# Fitting an antibody to a DUF4160 protein

This site mixes hydrophobic and charged side chains along a helix, with strands and a loop alongside. A binder has to cover the oily patches without stranding polar groups, its own or the target's, away from water.

The target is a DUF4160 domain-containing protein from Alphaproteobacteria: MATVFHSQRRYRVVVYSNDHPPSHVHVLGKGCEARYRLNCPDGPVSLWDYEGDWAFRHIVELGEEIAARLEACCAAWSRIHG

The starting binder is an antibody Fv: VH: EVQLQESGPGLVKPGGSLSLSCAASGFTFSDYIMSWVRQTPERGLEWVAYIYKSGVSGYAPSTVKGRFTVSRDNAKNTLYLQMNSLTSEDTAVYYCAAYLWDENILTSYWGQGTLVTVSS VL: DIQMTQSPASLSASVGDRVTITCRASENIHKLLAWYQQKPGKSPKLLVYNGTSLEEGVPSRFSGSGSGTDFSLTISSLQPEDFATYYCQHVGVQTTTFGSGTKLEIK

In silico complex, binder last:
Amino acid sequence: MATVFHSQRRYRVVVYSNDHPPSHVHVLGKGCEARYRLNCPDGPVSLWDYEGDWAFRHIVELGEEIAARLEACCAAWSRIHG
Amino acid sequence: EVQLQESGPGLVKPGGSLSLSCAASGFTFSDYIMSWVRQTPERGLEWVAYIYKSGVSGYAPSTVKGRFTVSRDNAKNTLYLQMNSLTSEDTAVYYCAAYLWDENILTSYWGQGTLVTVSS
Amino acid sequence: DIQMTQSPASLSASVGDRVTITCRASENIHKLLAWYQQKPGKSPKLLVYNGTSLEEGVPSRFSGSGSGTDFSLTISSLQPEDFATYYCQHVGVQTTTFGSGTKLEIK
Repeated sequence: MATVFHSQRRYRVVVYSNDHPPSHVHVLGKGCEARYRLNCPDGPVSLWDYEGDWAFRHIVELGEEIAARLEACCAAWSRIHG
Repeated sequence: EVQLQESGPGLVKPGGSLSLSCAASGFTFSDYIMSWVRQTPERGLEWVAYIYKSGVSGYAPSTVKGRFTVSRDNAKNTLYLQMNSLTSEDTAVYYCAAYLWDENILTSYWGQGTLVTVSS
Repeated sequence: DIQMTQSPASLSASVGDRVTITCRASENIHKLLAWYQQKPGKSPKLLVYNGTSLEEGVPSRFSGSGSGTDFSLTISSLQPEDFATYYCQHVGVQTTTFGSGTKLEIK
């Protein structure tokens, strides 16, 4: 597991070492988890799946933060999954 | 009253360029994700691009990537689409759309659409 | 990319009929599905969001059902103003995909 960044609301955005394609990140925090497809290298970032009692505003904000850091997210995925 | 008004229709030859704009009023434009959606009788509704309030954007991957650029001016309440290297397959009605999620309630607004024709 | 399979492509019905239109997603989209009505020359109008939630001002004869991959829009007693084309939409927050549409015609 590699942390790519922490969101402004303190969610962790991570890549797991035992994940499988397609390229994606996990978001963890506040008893919730979500996955976002990256569609590397060029996007678009999209919500894939979620668990827990999400405030949907946070889902939207996280998508924006991940998309703004797409290059870093894709680099982290590539370092791990190659 | 909420309004989204796309710029007037355009006629362009293949290989040409066209800029669309969408003027918004009656809501807080800077809070919304903005989007372009196009429509033809043959293909129906097709998403083109989105843009977050911050300017972070994304594009439909195989049809418009590298040819189209979405942008917005939050001070002018205006959404833009720059379209380059146009082909006849880009002929469509283009809609401006706005989306906001608040708590799990979706708010969406659509413009009237503007016809873009790409023809010799 | 998520595919939305909408059926039927067209449907003929009479005023007062109950009609059901279906939409299937190629993968689990939870409840992230909207239904739109579009009349000729007009932009799409939101009817249902989050799979089942009726938009404000939409008549109660419209209802949405389903979650996951299988979704339906039902009109319980068709009115003359309901003859239109209907679209489902996967509202994936950032990206989106529309169904191919269902043209509802008077018979």

HC and LC mark the binder's heavy and light chains, each numbered sequentially rather than by an antibody scheme. All structures and binding effects here are computed, with none measured in a laboratory. Each swap is made on the running best, initially the starting binder.

## 1. HC Y52N

Would HC Y52N tighten or loosen the grip on the target?

Prediction: Neither, likely. In CDR-H2, tyrosine rests against target helix residues G63 and E64 and hydrogen-bonds to the E64 backbone. Asparagine only touches E64. The binder repositions, losing HC S54's hydrogen bonds to E64 but gaining CDR-H3 bonds to the backbone of target F56 and R57, which may compensate. The swap is not kept.

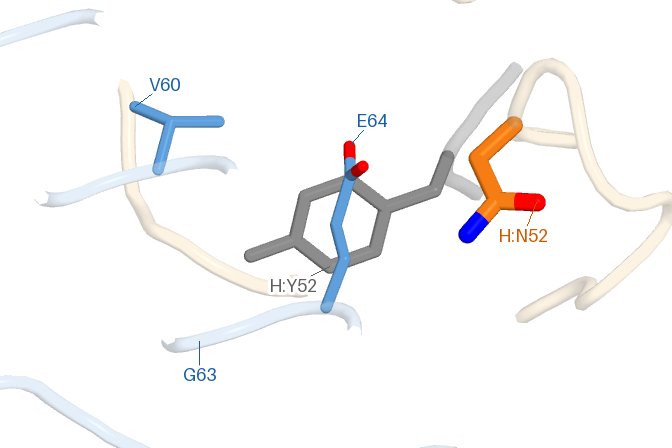
HC Y52N beside target V60, G63 and E64, with the old side chain gray, the new one orange and target residues blue. The close-ups each come from a single predicted structure, whose polar contacts are dashed; the description keeps to bonds found in a majority of the models.

## 2. HC Y52R

What would you expect from HC Y52R?

Prediction: Expect weaker binding. Arginine forms a salt bridge with target E64, but the binder moves, HC S54 loses its backbone bond to E64, and HC V56 leaves target A67. Despite new CDR-H3 contacts, the long, charged side chain seems a poor fit. Tyrosine stays.

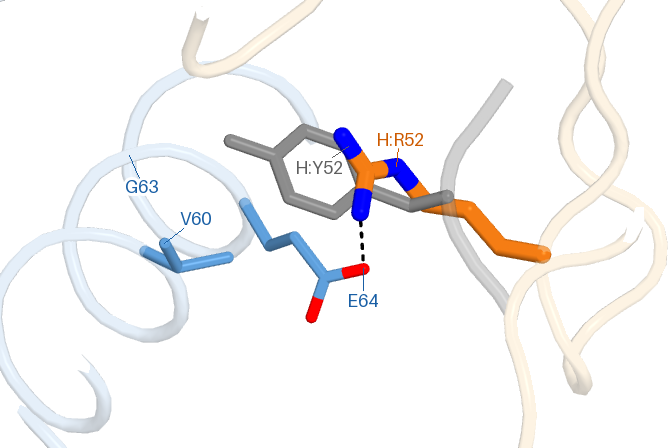
HC Y52R with target V60, G63 and E64.

## 3. HC Y52F

Following HC Y52F, how does the binder compare with the running best?

Prediction: It binds comparably. Phenylalanine still lies against target E64, without the G63 contact or the hydrogen bond, while CDR-H3 gains bonds to the target backbone. The tyrosine hydroxyl appears dispensable, but the running best is unchanged.

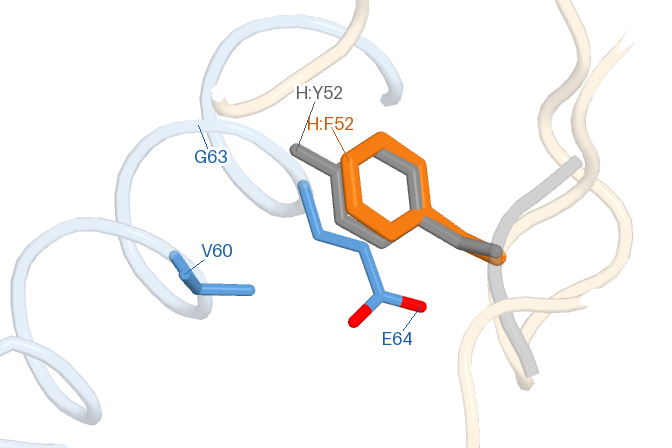
HC Y52F with target V60, G63 and E64.

## 4. HC W101V

Can I order HC W101V without worrying about losing binding?

Prediction: No, binding likely drops. This CDR-H3 tryptophan covers F56 and V60 on the target helix. Valine touches both, and R57 too, but offers much less surface, which may explain the loss. CDR-H2 also gives up some contact with target G63 and E64. The swap is dropped.

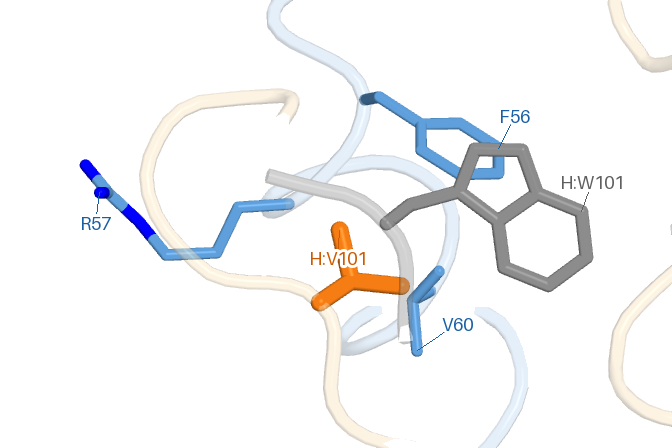
HC W101V with target F56, R57 and V60.

## 5. LC V93K

Will the target be bound less tightly after LC V93K?

Prediction: Yes, far less tightly. This CDR-L3 valine sits against target F56 and V60. With lysine, the complex has no reliably modelled arrangement, so its contacts cannot be read. Pushing a charge into this hydrophobic patch is the likely problem. Valine stays.

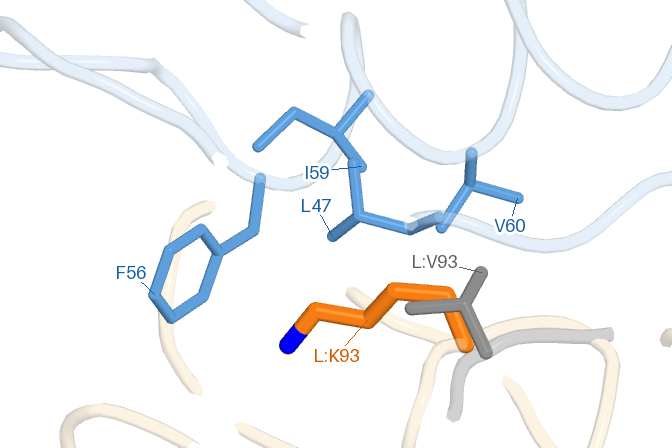
LC V93K with target L47, F56, I59 and V60.

## 6. LC T95K

Is the LC T95K variant worse at binding than the running best?

Prediction: No, it is about equivalent. Also in CDR-L3, threonine meets target P44 and S46. Lysine only grazes S46, while HC N104 gains contact with target F56. This position may leave room for a charge to stay in water. The swap is not kept.

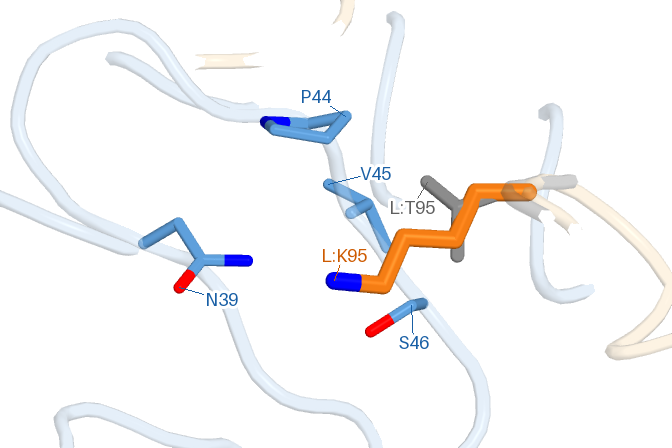
LC T95K with target N39, P44, V45 and S46.

## 7. HC W101Y

Would HC W101Y tighten or loosen the grip?

Prediction: Tighten it. Tyrosine keeps tryptophan's contacts with target F56 and V60 and adds R57. The binder resettles, with HC E103 and N104 hydrogen-bonding to the target backbone at the start of the helix, while HC Y52 loses G63 and its bond to E64.

Similar CDR-H3 bonds appeared in designs that did not improve, so they cannot be the whole explanation. Tyrosine plausibly fits better than tryptophan while covering more than valine. This becomes the running best.

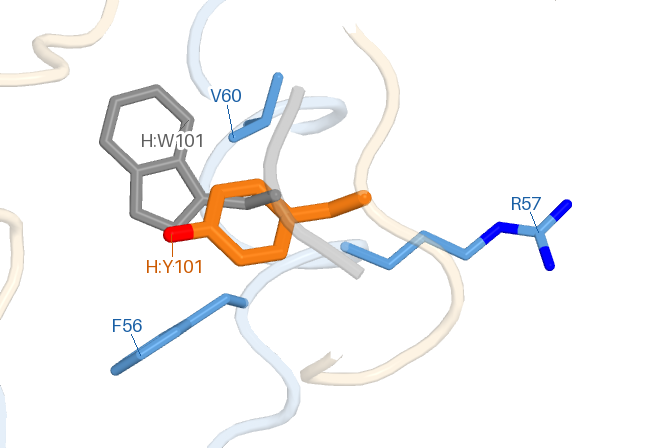
HC W101Y with target F56, R57 and V60.

## 8. HC Y101D

What would you expect from HC Y101D?

Prediction: Expect much weaker binding. The ring that lay across target F56, R57 and V60 is gone, and no dependable binding arrangement emerges. Aspartate could in principle pair with R57, but it probably covers the hydrophobic surface poorly and is costly to bury. Tyrosine stays.

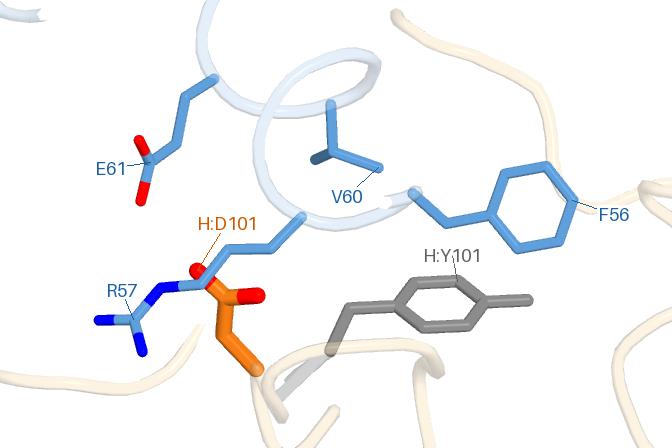
HC Y101D with target F56, R57, V60 and E61.

## 9. HC E103Q

Following HC E103Q, how does the binder compare with the running best?

Prediction: It binds worse. The backbone of this CDR-H3 glutamate hydrogen-bonds to the backbone of target F56 and R57. Glutamine keeps only the R57 bond, and LC Q94 loses touch with target A67. The loop may sit less well, though the contacts do not show why. The swap is dropped.

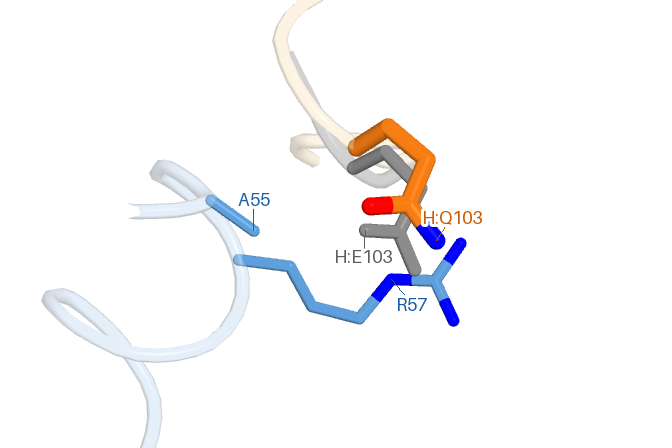
HC E103Q with target A55 and R57.

## 10. HC K53R

Can I order HC K53R without worrying about losing binding?

Prediction: Yes, binding should hold steady. The CDR-H2 lysine merely brushes target E64. Arginine forms a salt bridge with it, but HC S54 loses a hydrogen bond to the same glutamate, suggesting an even trade. The swap is not kept.

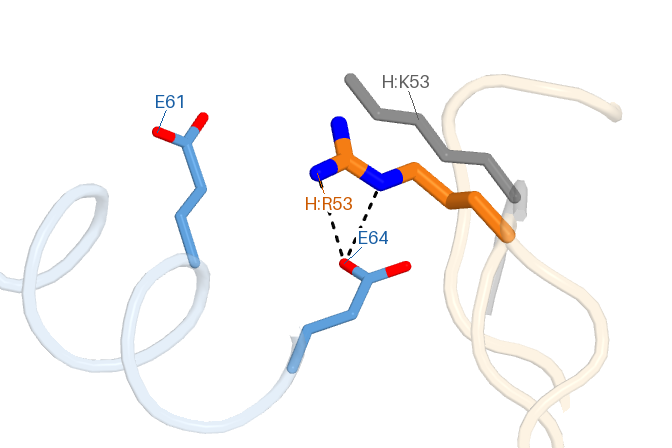
HC K53R with target E61 and E64.

## 11. LC L32F

Will the target be bound less tightly after LC L32F?

Prediction: No, more tightly. In CDR-L1, leucine reaches only target F56. Phenylalanine also meets L47 on a strand and I59 on the helix. The larger nonpolar ring appears to fill the hydrophobic space between them, with no contacts lost elsewhere. This becomes the running best, carrying HC Y101 with it.

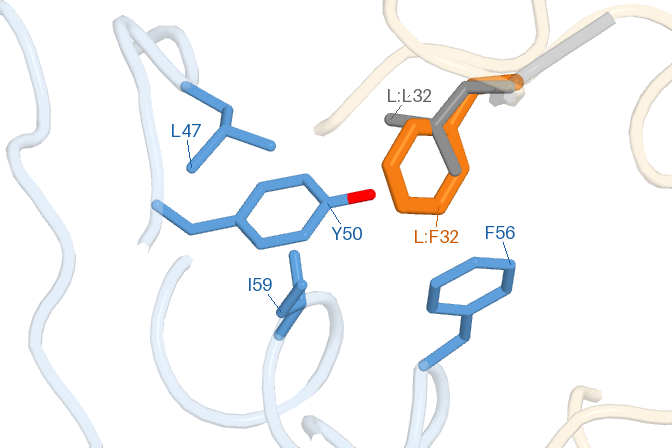
LC L32F with target L47, Y50, F56 and I59.

## 12. LC Q94L

Is the LC Q94L variant worse at binding than the running best?

Prediction: No, it is about equivalent. This CDR-L3 glutamine now contacts target P44, V45 and A67 and hydrogen-bonds to the V45 backbone. Leucine gives up P44 and that bond but reaches G63, while CDR-H2 gains contact with the helix. Nonpolar contact may offset the lost bond. Glutamine stays.

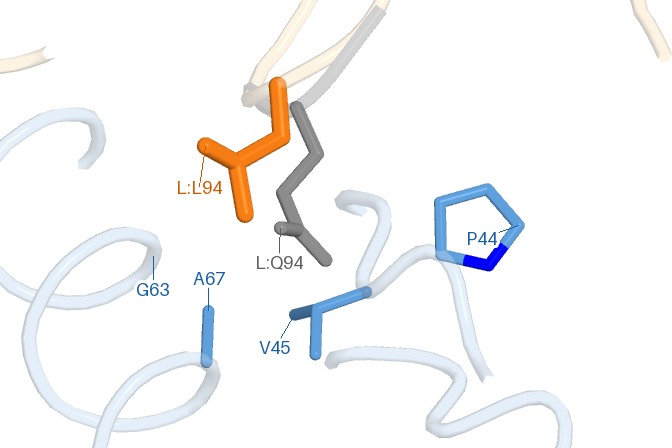
LC Q94L with target P44, V45, G63 and A67.

## 13. HC Y32F

Would HC Y32F tighten or loosen the grip?

Prediction: Neither, likely. Neither ring makes lasting contact with the target from this CDR-H1 position, so removing the hydroxyl probably matters little, even though HC K53 settles against target E64. The swap is not kept.

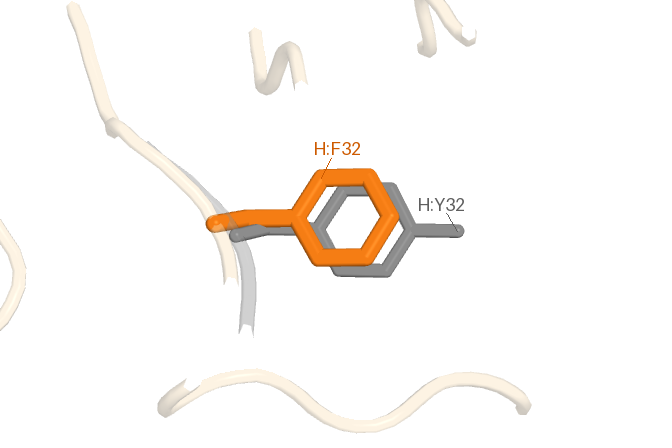
HC Y32F, with no target residue close enough to draw.

## 14. LC K31L

What would you expect from LC K31L?

Prediction: Expect roughly unchanged binding. Lysine and leucine both lean on target F56 from CDR-L1. Lysine's hydrocarbon stem may already supply what leucine offers. Lysine stays.

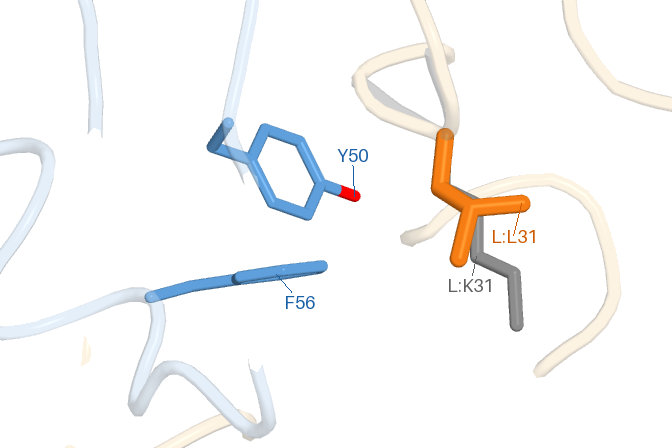
LC K31L with target Y50 and F56.

## 15. HC Y52R

Following HC Y52R, now alongside HC Y101 and LC F32, how does the binder compare with the running best?

Prediction: It binds far worse. Arginine keeps tyrosine's contact with target E64 and again adds a salt bridge. The contacts do not explain so large a loss. Since uncharged asparagine and phenylalanine were tolerated earlier, the cost may lie in removing water from around the charge. The swap is dropped.

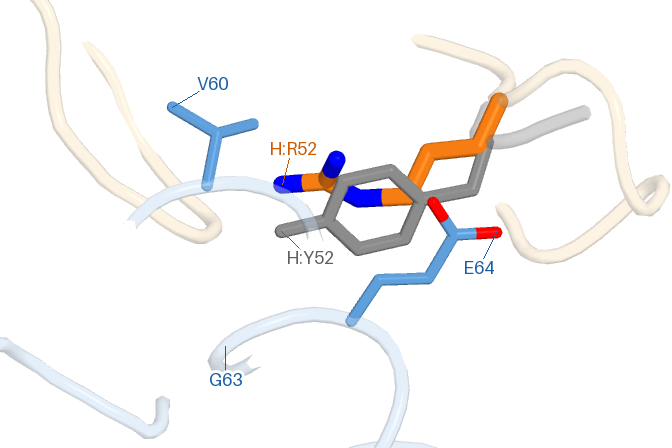
HC Y52R with target V60, G63 and E64.

## 16. HC L100Y

Can I order HC L100Y without worrying about losing binding?

Prediction: Yes, binding should hold steady. This CDR-H3 leucine has no consistent target contact, whereas tyrosine lies against target R57 and hydrogen-bonds to it. The new bond may merely replace one with water. Leucine stays.

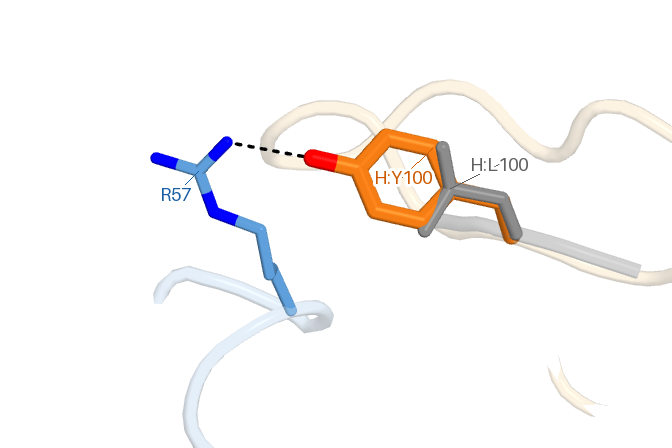
HC L100Y with target R57.

## 17. LC F32Y

Will the target be bound less tightly after LC F32Y?

Prediction: Yes, far less tightly. Tyrosine keeps target F56 but loses L47 and I59. HC Y101, HC N104 and LC H30 also lose contact with target R57, F56 and D49, respectively. The added hydroxyl probably finds neither room nor a partner in the hydrophobic space. Phenylalanine stays.

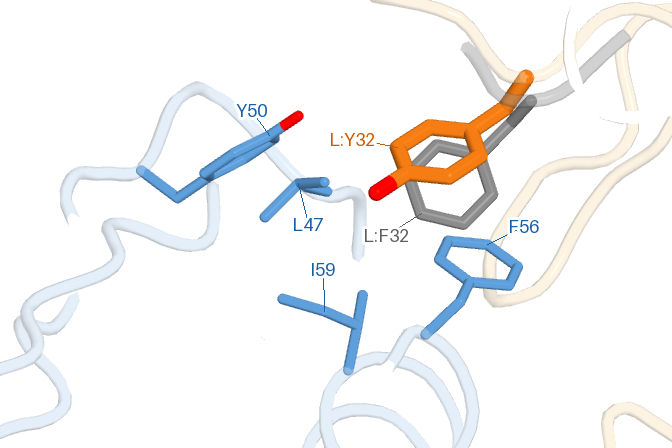
LC F32Y with target L47, Y50, F56 and I59.

## 18. HC E103G

Is the HC E103G variant worse at binding than the running best?

Prediction: No, it is about equivalent. Glycine preserves the backbone hydrogen bonds to target F56 and R57. Glutamine disturbed that pairing and fared worse, so backbone placement seems to matter more than negative charge. The swap is not kept.

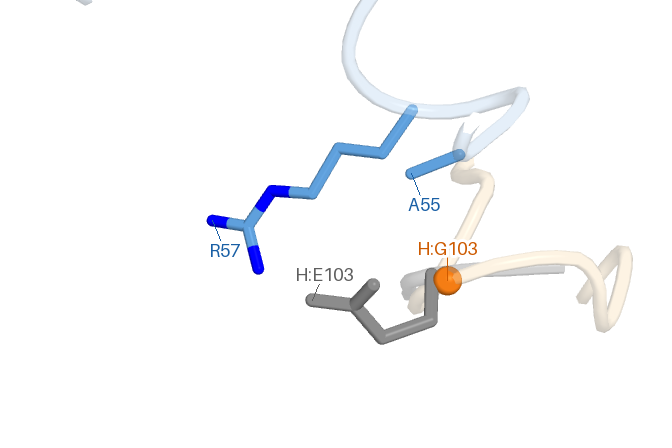
HC E103G with target A55 and R57.

## What this target wants

The best design overall combines HC W101Y and LC L32F. Its interface is modelled with confidence, and it is predicted to bind far better than the starting binder.

Its sequence is: VH: EVQLQESGPGLVKPGGSLSLSCAASGFTFSDYIMSWVRQTPERGLEWVAYIYKSGVSGYAPSTVKGRFTVSRDNAKNTLYLQMNSLTSEDTAVYYCAAYLYDENILTSYWGQGTLVTVSS VL: DIQMTQSPASLSASVGDRVTITCRASENIHKFLAWYQQKPGKSPKLLVYNGTSLEEGVPSRFSGSGSGTDFSLTISSLQPEDFATYYCQHVGVQTTTFGSGTKLEIK

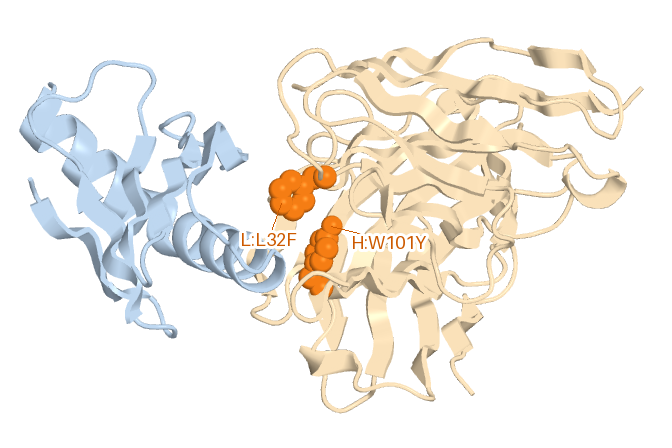
The whole final complex, with the target pale blue, the binder pale orange and the changed side chains as orange spheres.

The predictions favor well-fitted aromatic rings around target F56: tyrosine at HC 101, across F56, R57 and V60, and phenylalanine at LC 32, against L47, F56 and I59. They also favor keeping the nonpolar valine at LC 93 and an HC 103 backbone that pairs with target F56 and R57.

Around this core, CDR-H2 meets target E64, A67 and A68, CDR-L3 reaches the P44–V45 loop, and LC E27 forms a salt bridge with R37, though that bridge was never probed. HC 52 tolerates the uncharged residues tried. The swaps at HC 32, 53 and 100 and LC 31, 94 and 95 make little predicted difference.

The predictions argue against arginine at HC 52, lysine at LC 93, valine or aspartate at HC 101, glutamine at HC 103 and a ring hydroxyl at LC 32. Here they reward close hydrophobic fit more than an extra salt bridge.